# Tuning a minibinder against a Mesorhizobium DUF982 protein

The target, a DUF982 domain-containing protein from Mesorhizobium: MAKRTWFYPEVRLLLGRERINVNSLEQAAQILMSDDWPLHDRTCEHAAEMLVKALLGDVDVVEARRAFEAAAKEARILVR

The starting design, a 77-residue minibinder: MSKKMSEEEKIEKARELMEEELSDEIGMSKEELEKMSASELIEALKKYTGGSTFDAVMEVLKIVFDILEELEEEEEQ

Folding the sequences together gives this model.
């Protein structure tokens, strides 16, 4: 079984010119909170909320991954 | 490095330290905070600060992230 804080497959981002692969709640939170995250909208707020909930054990990591991916898509940095 | 804390252990420790910090800040006992879900914690912090859900969530993330960063720095010693 995957670790409680890991998710698979990774979420792939293009932040500026940098490609970043994100596969843990900690990494996702670090990036989302960074000044480099381009759009702090309601989708970003929801993803942050889900990351906290998953970090604290209230939701499954898969749900937090889904929310984080949606925020990356809304910020137009999600890549495949 | 055979004695490193797992990611899960670091997060559990970070929660304990976060609860201690919030207890001092908002005046709730650690026993009360310890029993809260993440949703309850976020709502309690919103009431204390009078702020938005986003503000409360970002404060929790910052506290947890700062603690996790410190724990990782200690492992590099």
């Amino acid at each position: 079984m995957a670790k409680r804080t890991w998710f698979y497959p990774e979420v792939r981002l293009l932040l500026g010119r940098e490609r970043i692969n994100v596969n843990s709640l900690e990494q996702a939170a670090q990036i989302l909170m960074s000044d480099d995250w381009p759009l702090h909208d309601r989708t970003c707020e929801h993803a942050a909320e889900m990351l906290v909930k998953a970090l604290l054990g209230d939701v499954d990591v898969v749900e937090a991954r889904r929310a984080f991916e949606a925020a990356a898509k809304e910020a137009r940095i999600l890549v495949r | 490095m055979s004695k490193k804390m797992s990611e899960e252990e670091k997060i559990e420790k970070a929660r304990e330290l976060m609860e201690e910090e919030l207890s001092d800040e908002i005046g709730m006992s650690k026993e009360e905070l310890e029993k809260m879900s993440a949703s309850e914690l976020i709502e309690a912090l919103k009431k204390y600060t009078g702020g938005s859900t986003f503000d409360a969530v970002m404060e929790v993330l910052k506290i947890v992230f700062d603690i996790l960063e410190e724990l990782e720095e200690e492992e590099e010693q």

The site is mostly helical, mixing nonpolar target residues such as M33, A48, V52 and L56 with charged ones such as E26, E45, E49, K53 and D58. The binder meets it with helices 1, 3 and 4.

All structures and binding changes here are computed, reflecting how a structure predictor rates each interface, and none is measured. Each design is made from and compared with the baseline, the best design so far.

## E7K, I11H and L61E

How does the starting design respond to E7K and I11H in helix 1 plus L61E in helix 4?

It is predicted to bind worse. K7 loses the hydrogen bond to target T5, while H11 still rests against that threonine. In a shifted pose, E61 meets target A29 and L55 instead of M33, A48 and V52. A charge among nonpolar residues is probably costly, though no mutation is isolated here.

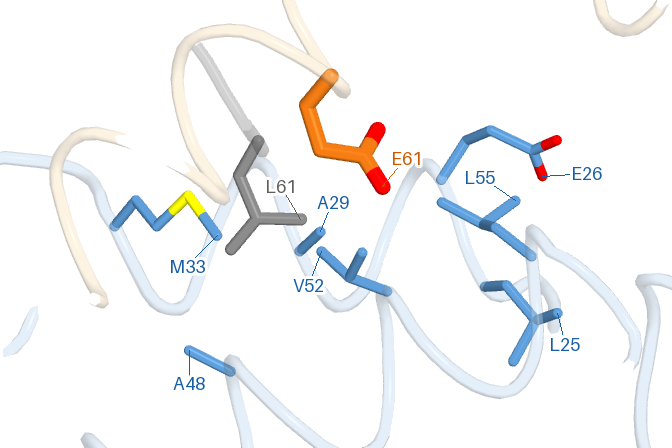
L61E, with the old side chain gray, the new one orange and target residues, including A29, M33, V52 and L55, blue. Each close-up shows one of several predicted models, with close polar atoms joined by dashes; a bond that most other predictions lack is treated as absent in the text.

## L68A

What does L68A in helix 4 do?

This mutation is predicted to be harmful. L68 lies against target E26, and alanine may be too short to cover that surface. The new complex cannot be modelled reliably, so this explanation is tentative.

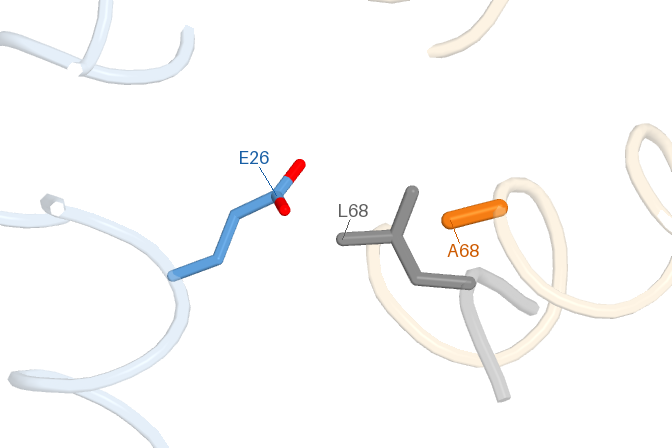
L68A beside target E26.

## A38Q, F54R and K62M

Where does a design rank with A38Q in helix 3 and F54R and K62M in helix 4?

It scores below the baseline. Originally, A38 nestles against target K53, L56 and D58, F54 meets target C44 and E45, and K62 grazes target M33. Glutamine might crowd the space around position 38, but the new pose is uncertain and any of the mutations could be responsible.

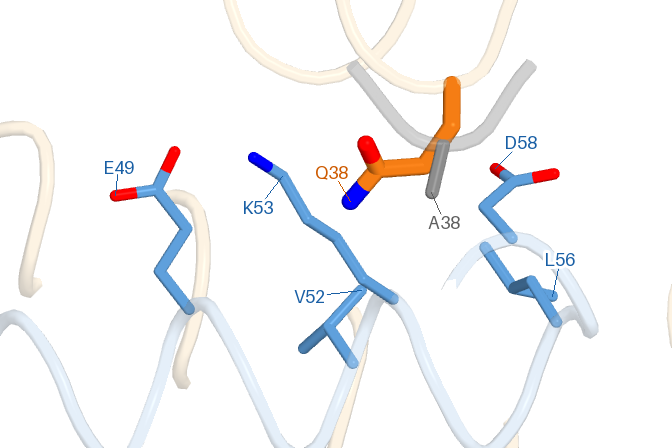
A38Q among target E49, V52, K53, L56 and D58.

## S39T

Does S39T in helix 3 change the ranking?

The design ranks about the same. Serine only brushes target K53 and D58, whereas threonine hydrogen-bonds to K53. Such a bond may gain little because it replaces bonds to water.

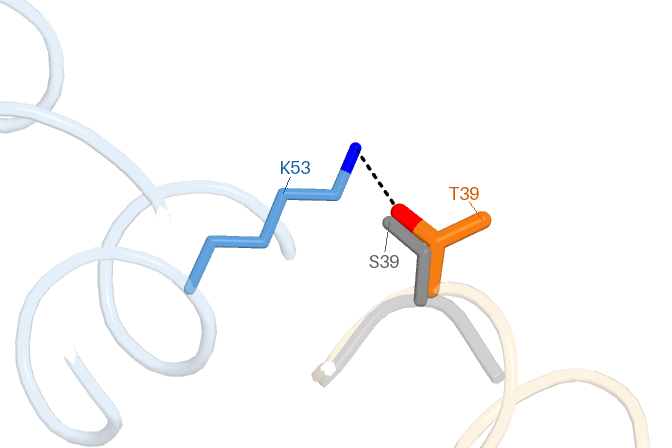
S39T next to target K53.

## I11Q

What follows from I11Q in helix 1?

Predicted affinity holds steady. Isoleucine's contact with target T5 gives way to hydrogen bonds from glutamine to target R4 and the L55 backbone, and binder M18 reaches target L56. The old and new interactions seem to be of similar worth.

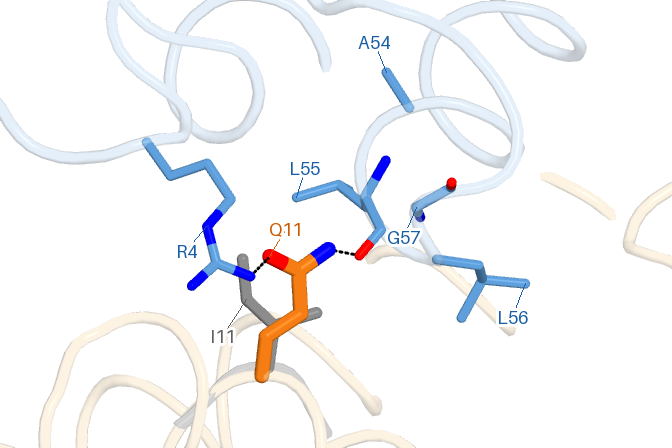
I11Q near target R4, L55 and L56, with the old binder overlaid on the new pose.

## E8K

How does the charge reversal E8K in helix 1 fare?

It is predicted to be harmless. E8 only skims target K3 and R4, and K8 finds no lasting partner, so charge here probably matters little. Binder M18 again meets target L56 without evident benefit.

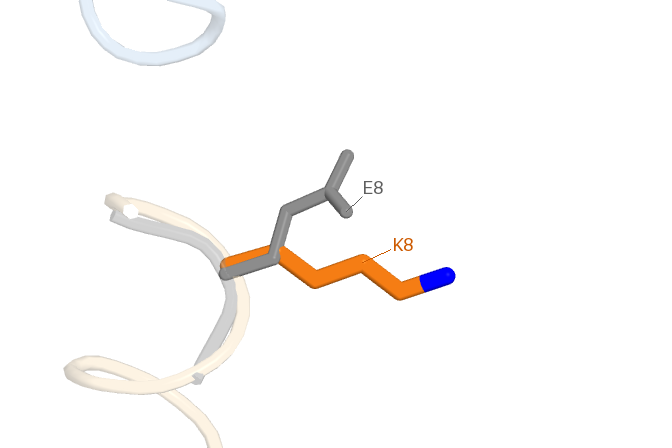
E8K with the old binder overlaid on the new pose and no target residue near enough to draw.

## S37A

What is the effect of S37A, in a binder loop?

The ranking hardly moves. Both side chains make only glancing contact with target D58. Binder A38 loses its packing with target L56 and D58, and binder F54 with target E45, which suggests these contacts are dispensable.

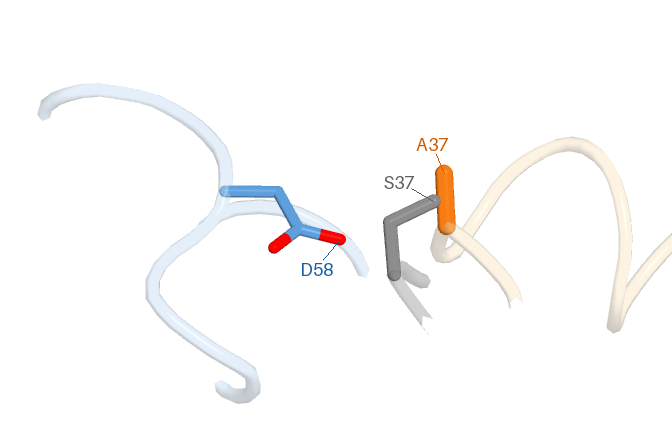
S37A near target D58.

## F54Y

How does F54Y, which adds a hydroxyl in helix 4, compare with the baseline?

The two are predicted to bind about equally well. Tyrosine leaves target C44 and E45 to lie against target H40 and hydrogen-bond to it, apparently an even exchange.

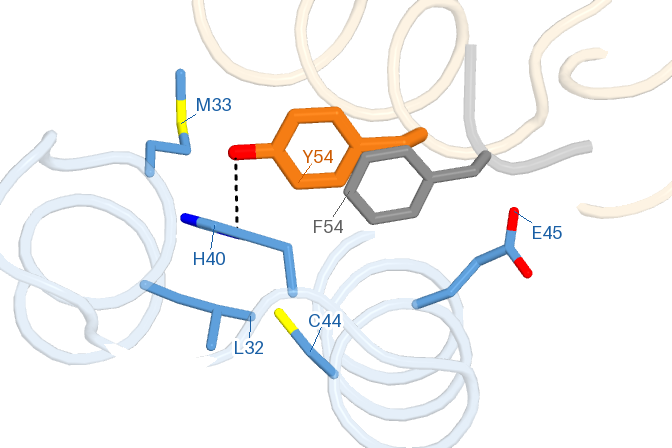
F54Y with target L32, M33, H40, C44 and E45.

## R15F, K62Y and F65N

What happens when R15F in helix 1 joins K62Y and F65N in helix 4?

This design scores level with the baseline. F15 lies against target L55 and L56 but lacks arginine's hydrogen bond to the L56 backbone. Y62 settles onto target M33, and N65 keeps contact with that methionine while hydrogen-bonding to target Q30. The mutations may each be neutral or may offset one another.

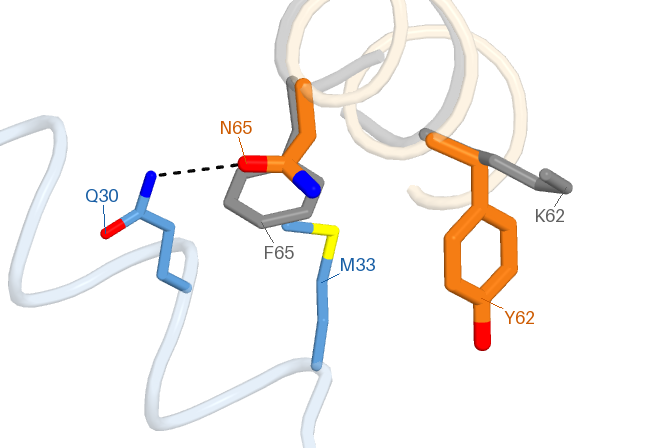
F65N and K62Y beside target Q30 and M33.

## L61M

Does L61M in helix 4 move predicted affinity?

It stays about where it was. Leucine touches target M33, A48 and V52, while methionine keeps V52 and reaches target L25, A29, L51 and L55. Binder R15 gains a salt bridge with target D58, but binder A38 and V57 lose some packing. This patch appears to accept either nonpolar side chain.

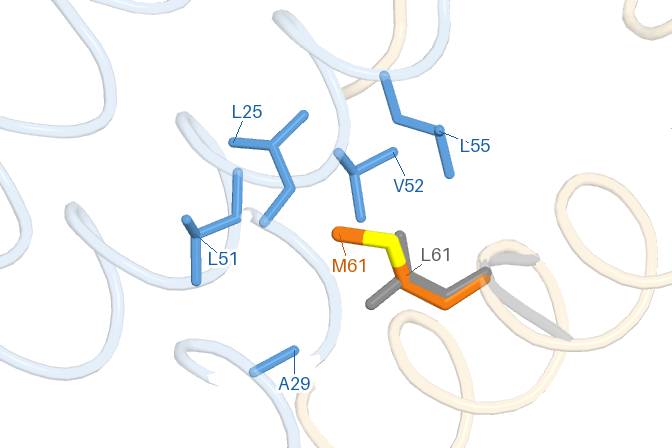
L61M among target L25, A29, L51, V52 and L55, with the old binder overlaid on the new pose.

## F54I

What comes of F54I in helix 4?

The mutation is predicted to be neutral. Isoleucine gives up the contacts with target C44 and E45 and merely grazes target M33, while binder V64 picks up target L55. Either the aromatic ring contributes little or the new contact compensates.

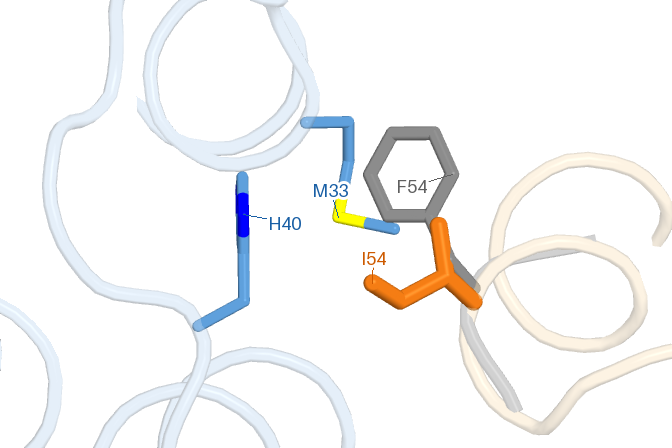
F54I near target M33 and H40, with the old binder overlaid on the new pose.

## V60I

How does V60I in helix 4 rank against the baseline, still the starting design?

It ranks better and becomes the new baseline. Both side chains rest on target V52, so no new partner explains the gain. Isoleucine's extra carbon may simply fill the space against that nonpolar residue more snugly.

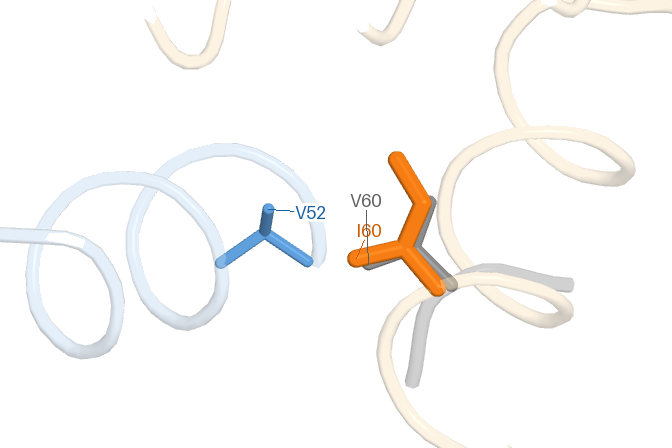
V60I against target V52.

## E7R, E8P and S39P

With I60 in place, what do E7R and E8P in helix 1 and S39P in helix 3 do?

Predicted affinity falls sharply, and the mutations are dropped. In the baseline, E7 hydrogen-bonds to target T5, E8 brushes target R4, and S39 hydrogen-bonds to target K53. The variant has no dependable pose. Proline lacks the backbone NH used in helical hydrogen bonds, so the prolines may disturb their helices, although E7R could share the blame.

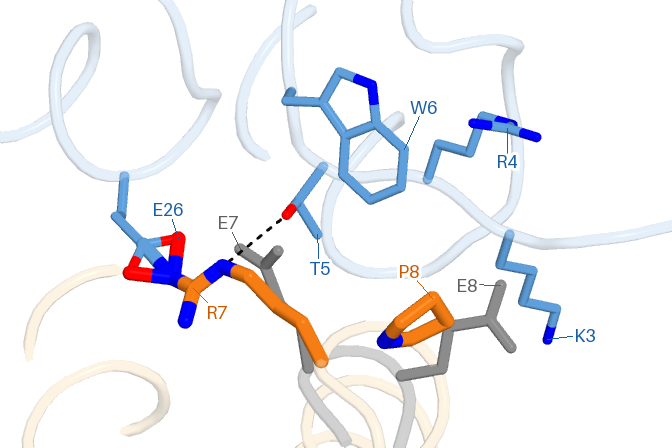
E7R and E8P near target K3, R4, T5, W6 and E26.

## F54M

What does F54M in helix 4 do to the V60I baseline?

It is predicted to be helpful and is carried forward. Here F54 contacts target E45, whereas methionine lies against target C44 and A48. Binder A38 also gains target V52, and binder E72 no longer sits near the like charge of target E26. A flexible, unbranched chain may fit where rings and branched isoleucine offer no advantage, though tyrosine and isoleucine were tried without V60I.

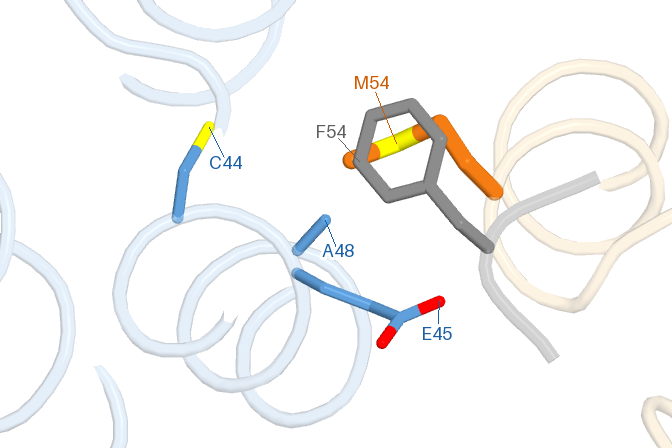
F54M beside target C44, E45 and A48.

## I11Q, A38V and F65Y

How does the baseline respond to I11Q in helix 1, A38V in helix 3 and F65Y in helix 4?

The design is predicted to bind far better, and all three mutations are kept. Position 11 moves from target T5 to L56 and G57. V38 retains alanine's packing with target V52 and K53 but loses the backbone hydrogen bond to target D58. Y65 meets target E26, Q30 and M33, where F65 meets E26 and L55.

The pose shifts too. Binder S39 hydrogen-bonds to target E49, and binder M54 and M58 reach target H40 and L32, respectively, while binder E7 and R15 lose their hydrogen bonds to the target. Fuller packing along the target helices may explain the gain. I11Q alone is neutral in the starting design, but its share here, like those of the other mutations, is unknown.

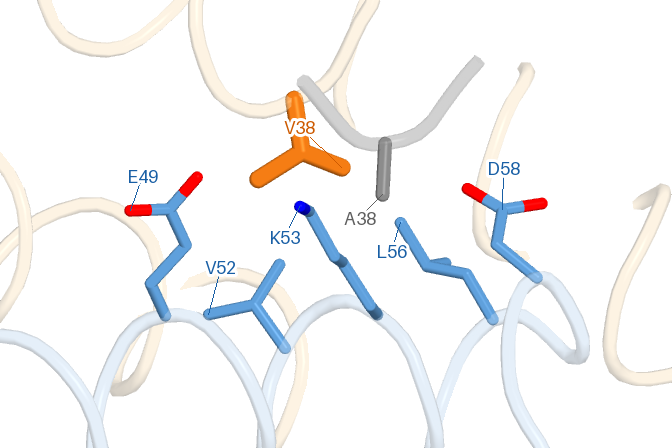
A38V among target E49, V52, K53, L56 and D58.

## L68F

Where does L68F in helix 4 leave the design?

It ranks alongside the baseline, so leucine stays. Both side chains touch target L55, and the ring finds no further partner. Binder E72 also returns near target E26, and binder M58 loses target M33, with no evident net cost.

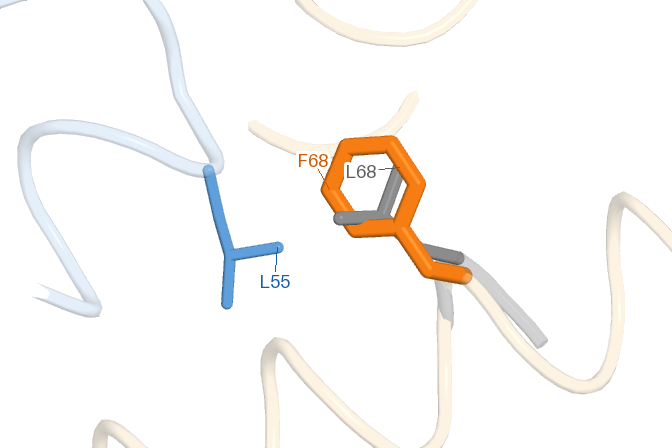
L68F against target L55.

## The resulting design

The best design carries I11Q, A38V, F54M, V60I and F65Y. It ranks far better than the start, and its interface is predicted with confidence.

Its sequence: MSKKMSEEEKQEKARELMEEELSDEIGMSKEELEKMSVSELIEALKKYTGGSTMDAVMEILKIVYDILEELEEEEEQ

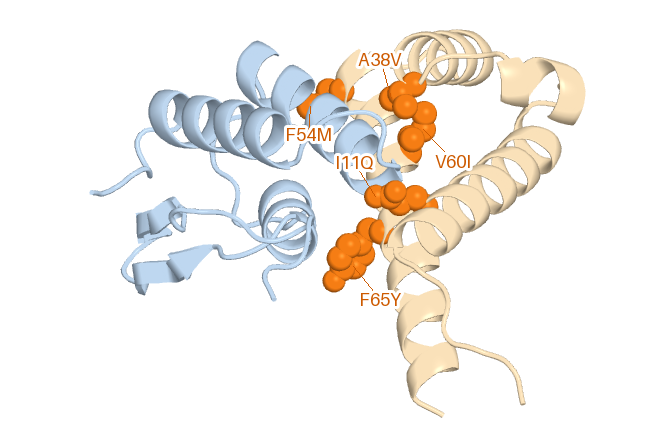
The whole final complex, with the target pale blue, the binder pale orange and side chains that differ from the start as orange spheres.

## What this target wants from a binder

The predictions favor a nonpolar face on binder helix 4, where V57, M58, I60, L61 and V64 cover the target patch around M33, A48, V52 and L55. The individually supported gains are isoleucine at 60, against target V52, and methionine at 54, near target C44. Position 61 accepts leucine or methionine, and position 68 appears to need bulk, from leucine or phenylalanine.

Around this core, the predictions favor Q11, V38 and Y65 as a set: glutamine by target L56 and G57, a small branched residue against target V52 and K53, and a polar aromatic across target E26, Q30 and M33. Binder R15 and M18 also cover target L56, and binder S39 and I42 meet target E49. New hydrogen bonds at the edges bring no predicted gain by themselves.

The predictions disfavor alanine at 68. Charged residues at 54 or 61, glutamine at 38, a positive charge at 7 and prolines in the contacting helices also warrant caution, though each appears only in combinations that rank worse and is never tested alone.